# Side-chain swaps in an antibody against a copper chaperone

A loop threonine, just ahead of a pair of cysteines, lay at the heart of the site where an antibody Fv met its target, a copper chaperone. All structures and effects here were computed, so real binding may differ.

Target sequence: MMETVLEVKGMTCGHCKSAVEVAAKEVAGVSEAAADIEQGIATITHDESVNIEDVKQSIEDQGYDVK

Starting antibody: VH: QVQLVQSGAEVKKPGASVKVSCKGSGYNDKPDEAHWVRQAPGQRLEWIGQINLNDGQTKYNQKFKGRVTLTVDISASTAYMELSSLRSEDTAVYYCARDKFEEFFTIWGQGTLVTVSS VL: DVVMTQSPLSLPVTPGEPASISCRSSQSLQLRRGKNMLNWYLQKPGQSPQLLIYGASNRASGVPDRFSGSGSGTDFTLKISRVEAEDVGVYYCMQYMEFPHTFGQGTKVEIK

Modelled complex:
Amino acid sequence: MMETVLEVKGMTCGHCKSAVEVAAKEVAGVSEAAADIEQGIATITHDESVNIEDVKQSIEDQGYDVK
Amino acid sequence: QVQLVQSGAEVKKPGASVKVSCKGSGYNDKPDEAHWVRQAPGQRLEWIGQINLNDGQTKYNQKFKGRVTLTVDISASTAYMELSSLRSEDTAVYYCARDKFEEFFTIWGQGTLVTVSS
Amino acid sequence: DVVMTQSPLSLPVTPGEPASISCRSSQSLQLRRGKNMLNWYLQKPGQSPQLLIYGASNRASGVPDRFSGSGSGTDFTLKISRVEAEDVGVYYCMQYMEFPHTFGQGTKVEIK
């Protein structure tokens, strides 16, 4: 299992945190996603087969910017 | 019926602390955030900070750095704001607010007047 | 901090007439897919603020159709198609794109 940290812009509220976490977990191979509003990051726990760009795209489809 | 009820008005001297409570009732949703906002006489609304009601994560307006502490008692459905080292400029009405689903700052408490005078 | 600037700051209106309030931000509030991190609130005399519009253009539950919001990026507008006596109070825009969340100065709407 690997961890990838993504910077997420616009995640300023609790339901924003939840939307980011759900969107990340929808990608096959992601086992956990933990968003931190204070730091503006999402920590993604995933297997090696995951293309992290797919995770970024899933989050961006919810309207948030990902670096 | 969703309500936020705040503790009563406070009169404090400079240098003291105040702790305002905000009790929620009637929630069917799982609200994620409680916010604190103040309004000094004749001034705009000013966001103080927020606390996540599920995990206790906080975010503070740096203007209040070191003077504000937000806490929550989940079992009592009550959020607290403590402001220390009070100054006359802290005289204001302090509001709590909670989100309702996608609608931010939807449910507001009645406000708590804090007066700081010598 | 993101600076929010409202105009006008005072808006005397005749009942039945339209009203329009501008809000500008010092930086863009627009995210992807047309998402704008801007809300409008009304504080009636002696009351707590109440949410009118969220996400720049979505009416909150129970808010009458005469209220509408528009705009994107840095320029936003709240319109009241026909002002009623109960609409008096101070209107605030608020951004929630960046911490700290910040409000405009307020626009006082009153019957002339």

The prefixes H: and L: mark the heavy and light chains, each numbered sequentially, and target residues carry no prefix. Each variant was built on and compared with the reference, the best design up to that point.

## H: phenylalanine 101 to glutamate and L: arginine 32 to serine

These swaps, in CDR-H3 and CDR-L1, left predicted affinity about the same. H:Glu101 lost a backbone hydrogen bond to His15. L:Ser32 gave up arginine's salt bridges with Glu60 and Asp65 but hydrogen-bonded to Asp65, which perhaps compensated. Neither swap was kept.

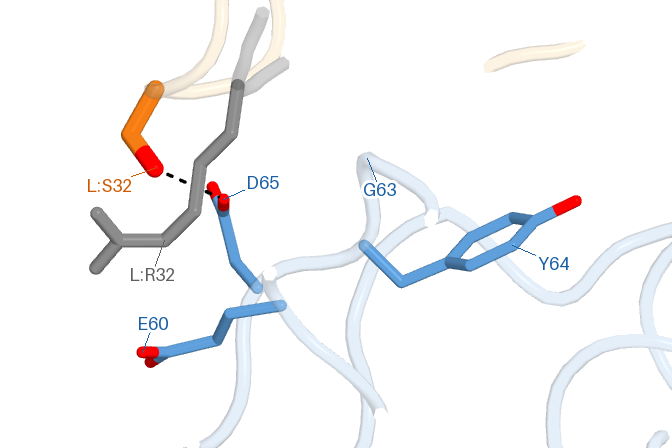
L: arginine 32 (gray) to serine (orange) is shown with target residues Glu60, Gly63 and Asp65 (blue). Only one of the repeated predictions is pictured each time, with dashes for its possible hydrogen bonds; the text follows the consensus of the predictions, so the two can differ.

## H: glutamate 102 to tyrosine and L: glutamate 98 to aspartate

The variant ranked about level with the reference and was set aside. In CDR-H3, tyrosine rested against His15, which glutamate had only grazed. Both acidic side chains in CDR-L3 made just marginal contact.

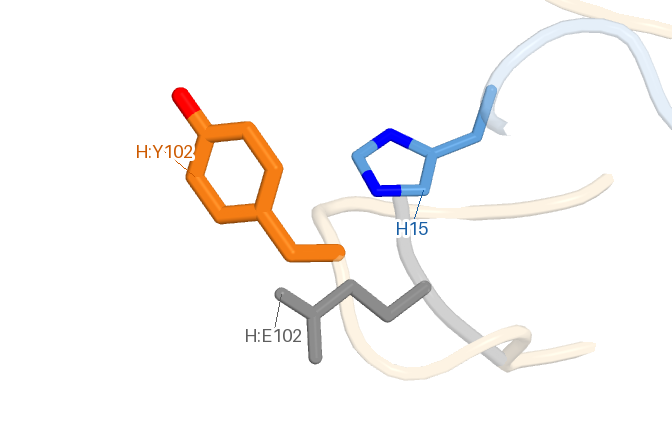
H: glutamate 102 to tyrosine is shown beside His15.

## H: aspartate 32 to leucine

Leucine at this CDR-H1 position made no appreciable difference to predicted binding and was not retained. It kept aspartate's contact with Gly14 and added His15, while L:Met37 lost contact with Gly10.

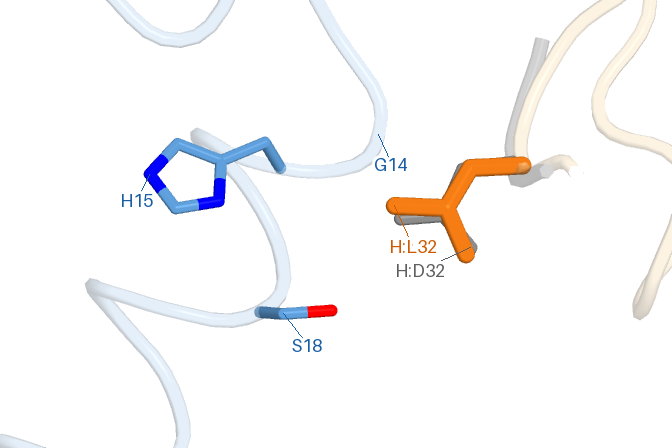
H: aspartate 32 to leucine appears with Gly14, His15 and Ser18.

## L: leucine 31 to isoleucine

This CDR-L1 swap gave a far poorer predicted binder and was dropped. Leucine had nestled against Lys9, Gly10, Gly63 and Tyr64, spanning two target loops. Isoleucine branches closer to the backbone and may have fitted badly, but the variant could not be placed reliably on the target.

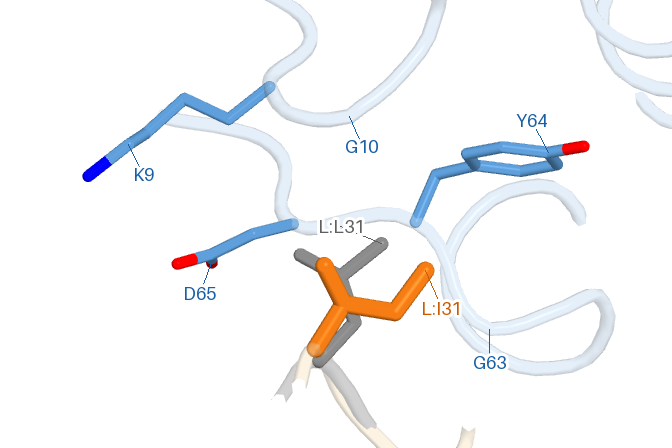
L: leucine 31 to isoleucine is drawn with Lys9, Gly10, Gly63 and Tyr64.

## H: glutamate 33 to aspartate and L: arginine 32 to lysine

Predicted affinity increased with this pair, which became part of the reference. In CDR-H1, the shorter H:Asp33 stayed against Cys13 and hydrogen-bonded to the Gly14 backbone, where glutamate had merely touched. L:Lys32 kept the Glu60 salt bridge and exchanged the one with Asp65 for a backbone hydrogen bond and close contact. Either swap could have supplied the gain.

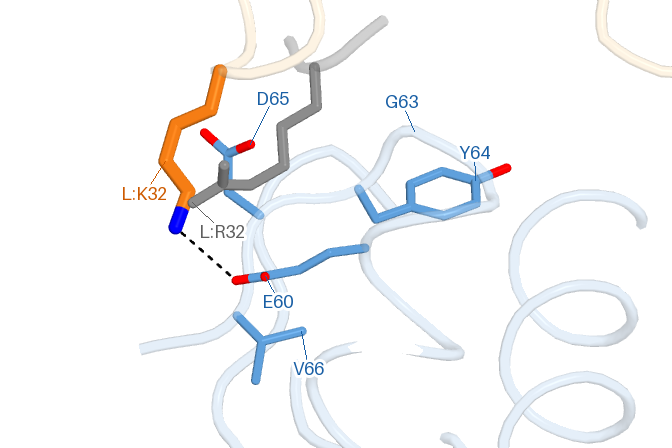
L: arginine 32 to lysine is shown near Glu60, Gly63 and Asp65.

## H: aspartate 33 to histidine and L: arginine 33 to leucine

Together these swaps were expected to hurt, so the reference stood. Histidine lost the hydrogen bond to Gly14, and leucine in CDR-L1 touched Asp61 but could not replace arginine's salt bridge with it. Polar links from CDR-H2 to Thr12 and Lys17 also disappeared, leaving several plausible causes.

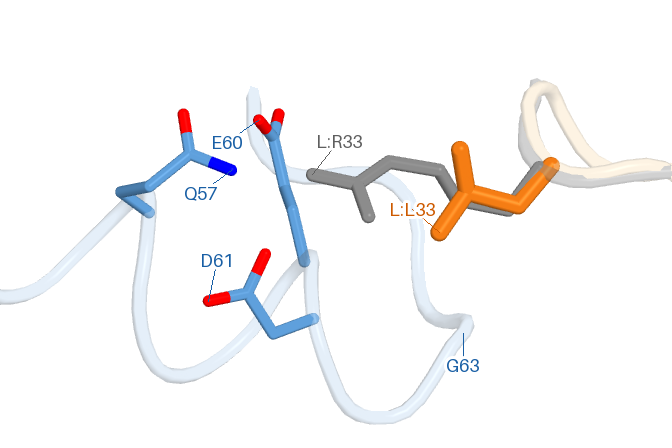
L: arginine 33 to leucine appears beside Glu60, Asp61 and Gly63.

## L: leucine 31 to phenylalanine

Phenylalanine ranked far worse and was discarded. In the reference, leucine lay against Lys9, Gly10 and Asp65, whereas the ring met Gly10, Gly63 and Tyr64. The antibody shifted, gaining heavy-chain contacts at Lys17, Ala35 and Asp36 but losing others at Thr12, Cys13 and Glu38. The ring was probably too bulky for the original arrangement.

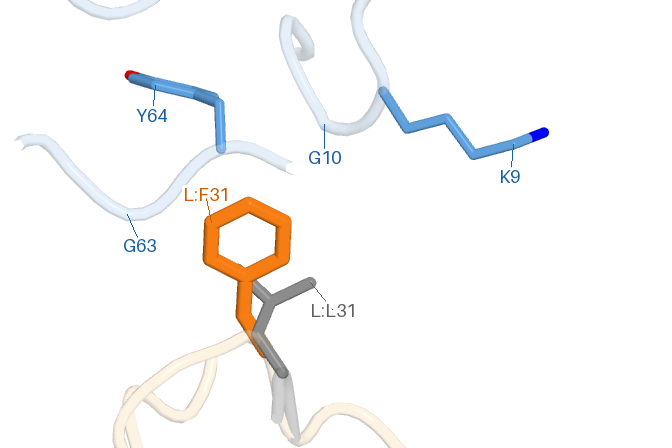
L: leucine 31 to phenylalanine is shown near Lys9, Gly10, Gly63 and Tyr64, with the old binder overlaid on the new pose.

## L: phenylalanine 99 to leucine

This CDR-L3 swap was predicted to impair binding and was left behind. Leucine still touched Thr12 and Ile37, and contacts elsewhere were both gained and lost, so no clear explanation emerged. A flat ring may simply have covered this surface better.

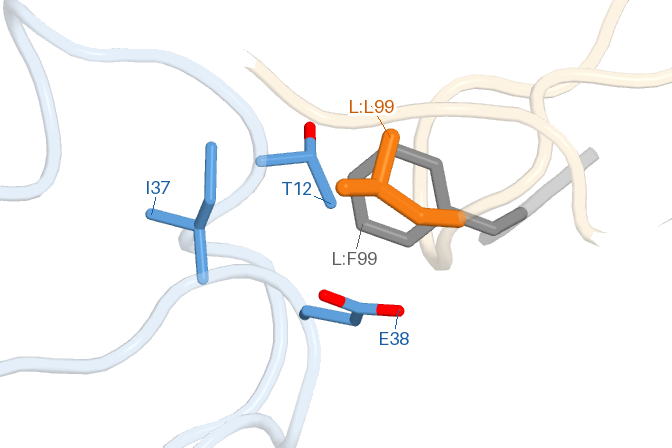
L: phenylalanine 99 to leucine is drawn with Thr12, Ile37 and Glu38.

## L: arginine 33 to tyrosine

With tyrosine, predicted affinity decreased, and arginine stayed. The new side chain leaned on Glu60 and hydrogen-bonded to it, but the Asp61 salt bridge was gone. This acidic stretch of helix seemed to prefer a positive partner.

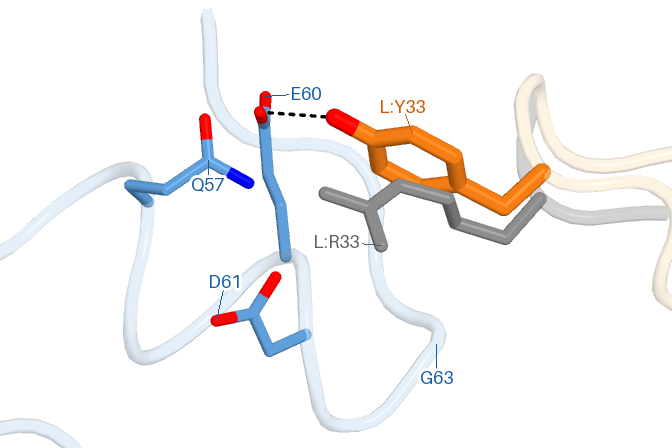
L: arginine 33 to tyrosine is shown beside Glu60 and Asp61.

## H: aspartate 32 to glycine and L: phenylalanine 99 to tyrosine

The combination ranked worse and was not adopted. Glycine, like aspartate in this reference, only brushed His15, though it may have loosened CDR-H1. L:Tyr99 gained a hydrogen bond to the Thr12 backbone but lost the hydrophobic contact with Ile37. The two effects could not be separated.

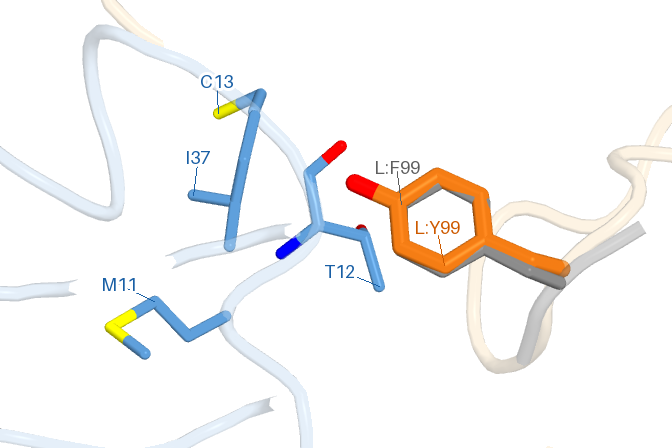
L: phenylalanine 99 to tyrosine appears with Thr12, Cys13 and Ile37.

## L: tyrosine 96 to histidine and L: methionine 97 to leucine

These neighbouring CDR-L3 swaps produced a better predicted binder, and both were carried forward. L:His96 preserved the backbone hydrogen bond to Thr12, and L:Leu97 sat against Lys9 as methionine had. The contacts did not account for the improvement.

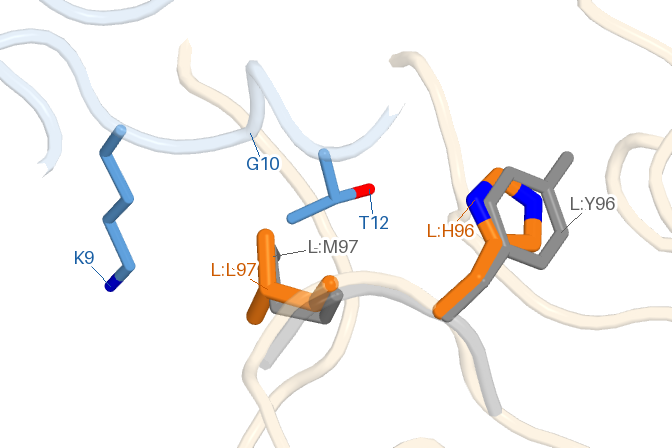
L: tyrosine 96 to histidine and L: methionine 97 to leucine are shown with Lys9, Gly10 and Thr12.

## L: methionine 37 to phenylalanine

This CDR-L1 swap was expected to help and joined the reference. Both side chains rested on Gly10, but glycine leaves its backbone exposed, which may have suited a rigid, flat ring. Elsewhere, L:Glu98 gained a salt bridge with Lys9, L:Leu31 reached Tyr64 and H:Glu102 met Cys16.

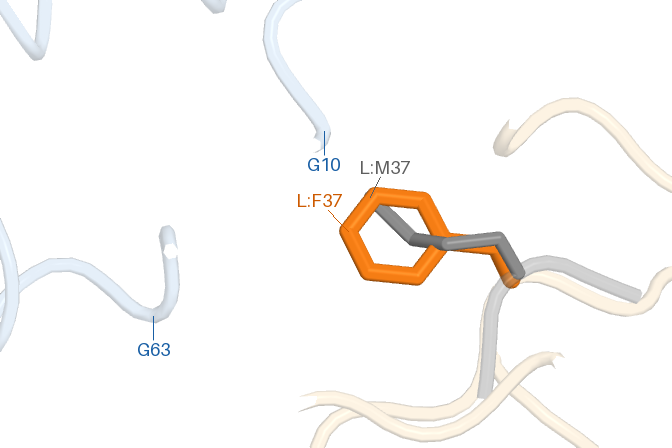
L: methionine 37 to phenylalanine is drawn beside Gly10 and Gly63.

## L: lysine 32 to tyrosine and L: phenylalanine 99 to serine

Predicted affinity decreased sharply, and both swaps were rejected. The modelled complex was too uncertain to reveal new contacts. Removing both lysine's charge beside Glu60 and the ring against Thr12 and Ile37 plausibly undermined separate parts of the interface at once.

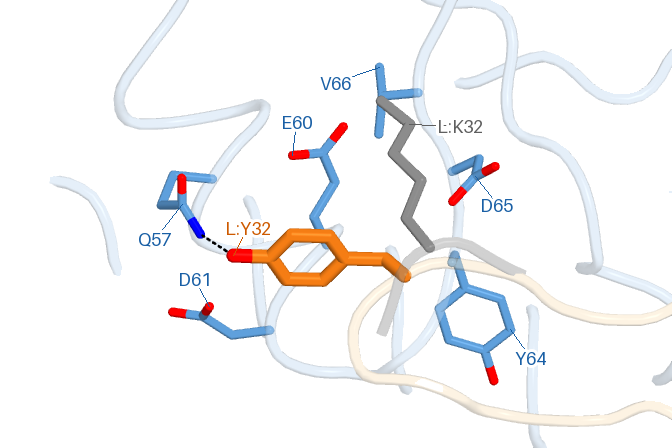
L: lysine 32 to tyrosine appears with Glu60, Tyr64 and Asp65.

## L: arginine 33 to serine

Serine made a poorer predicted binder, leaving the reference unchanged. Arginine had lain along Glu60 and Asp61 and formed a salt bridge with the latter, while the short serine reached only Gly63. This again suggested a need for length and positive charge.

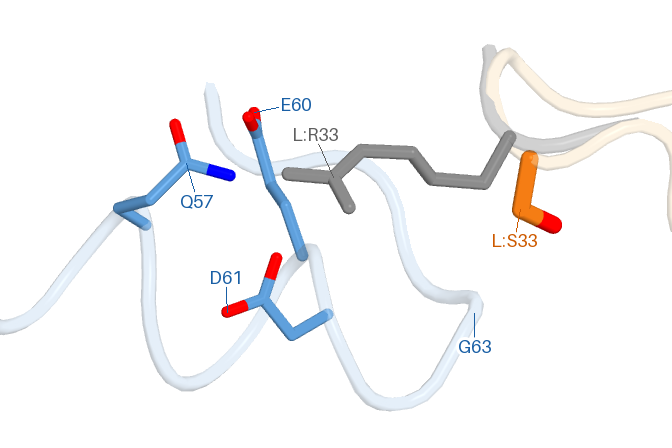
L: arginine 33 to serine is shown with Glu60, Asp61 and Gly63.

## H: lysine 59 to alanine

The variant with alanine in CDR-H2 ranked better and became the reference. Lysine had touched Glu38 without forming a salt bridge, and alanine maintained that contact. Trimming the side chain may have let the loop settle, since nearby H:Gln57 gained a hydrogen bond to Lys17.

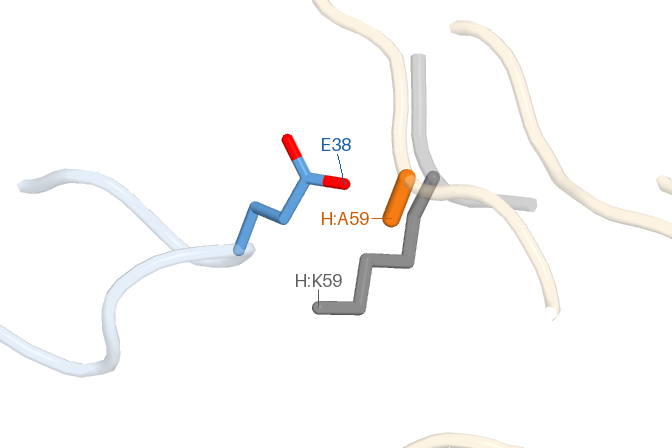
H: lysine 59 to alanine is drawn beside Glu38.

## H: threonine 58 to histidine

Histidine at this CDR-H2 position was predicted to be roughly neutral and was not kept. Both side chains scarcely reached Glu38. Heavy-chain hydrogen bonds to His15, Lys17 and Asp36 vanished, while L:Arg33 gained one to the Glu60 backbone.

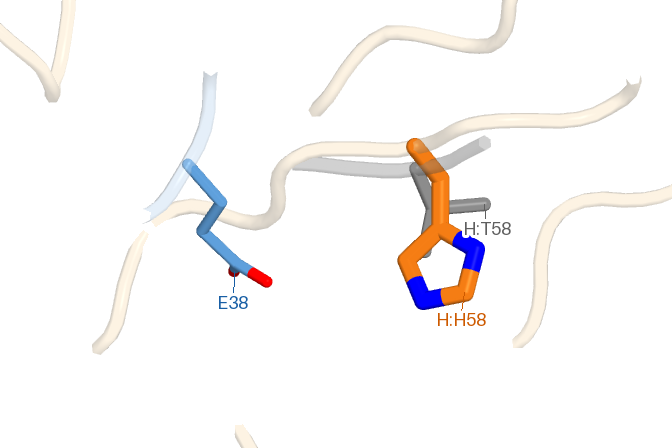
H: threonine 58 to histidine appears near Glu38.

## The resulting design

The best design overall was the reference established by H: lysine 59 to alanine, and it ranked far better than the start. It also carried H:Asp33, L:Lys32, L:Phe37, L:His96 and L:Leu97, and its interface was predicted with confidence.

Final antibody: VH: QVQLVQSGAEVKKPGASVKVSCKGSGYNDKPDDAHWVRQAPGQRLEWIGQINLNDGQTAYNQKFKGRVTLTVDISASTAYMELSSLRSEDTAVYYCARDKFEEFFTIWGQGTLVTVSS VL: DVVMTQSPLSLPVTPGEPASISCRSSQSLQLKRGKNFLNWYLQKPGQSPQLLIYGASNRASGVPDRFSGSGSGTDFTLKISRVEAEDVGVYYCMQHLEFPHTFGQGTKVEIK

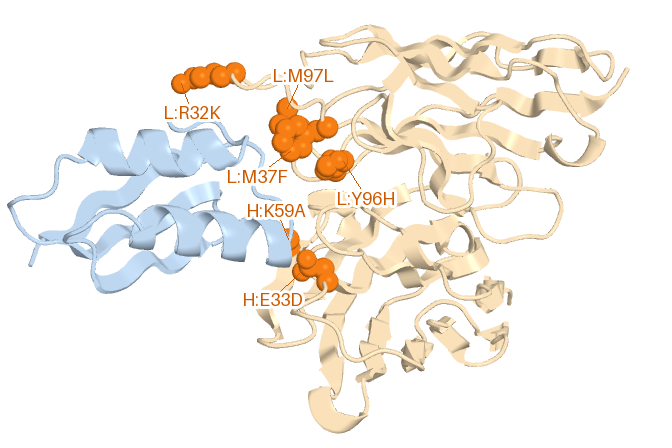
The whole complex is shown with the target pale blue, the binder pale orange and the side chains that differ from the start as orange spheres.

## What this target wanted from a binder

The predictions favored a binder that surrounded Thr12, with hydrogen bonds from H:Gln50 and the L:His96 backbone, and ring contacts from H:Phe104, L:Phe99 and L:His101. L:Phe99, which also covered Ile37, ranked above leucine, while tyrosine and serine fared worse in paired swaps.

Around Lys9 and Gly10, hydrophobic shape appeared to matter. L:Phe37 was preferred to methionine, and L:Leu31 tolerated neither isoleucine nor phenylalanine. At the acidic Glu60 and Asp61, the predictions favored a long, positive side chain, most clearly L:Arg33. L:Lys32 beside it and the short, acidic H:Asp33 by Gly14 were supported only as a pair, as were L:His96 and L:Leu97. Near Glu38, the small H:Ala59 outranked lysine despite the target's negative charge.

The changes to avoid, by these predictions, were reshaping L:Leu31, removing the charge of L:Arg33 and giving up the ring of L:Phe99.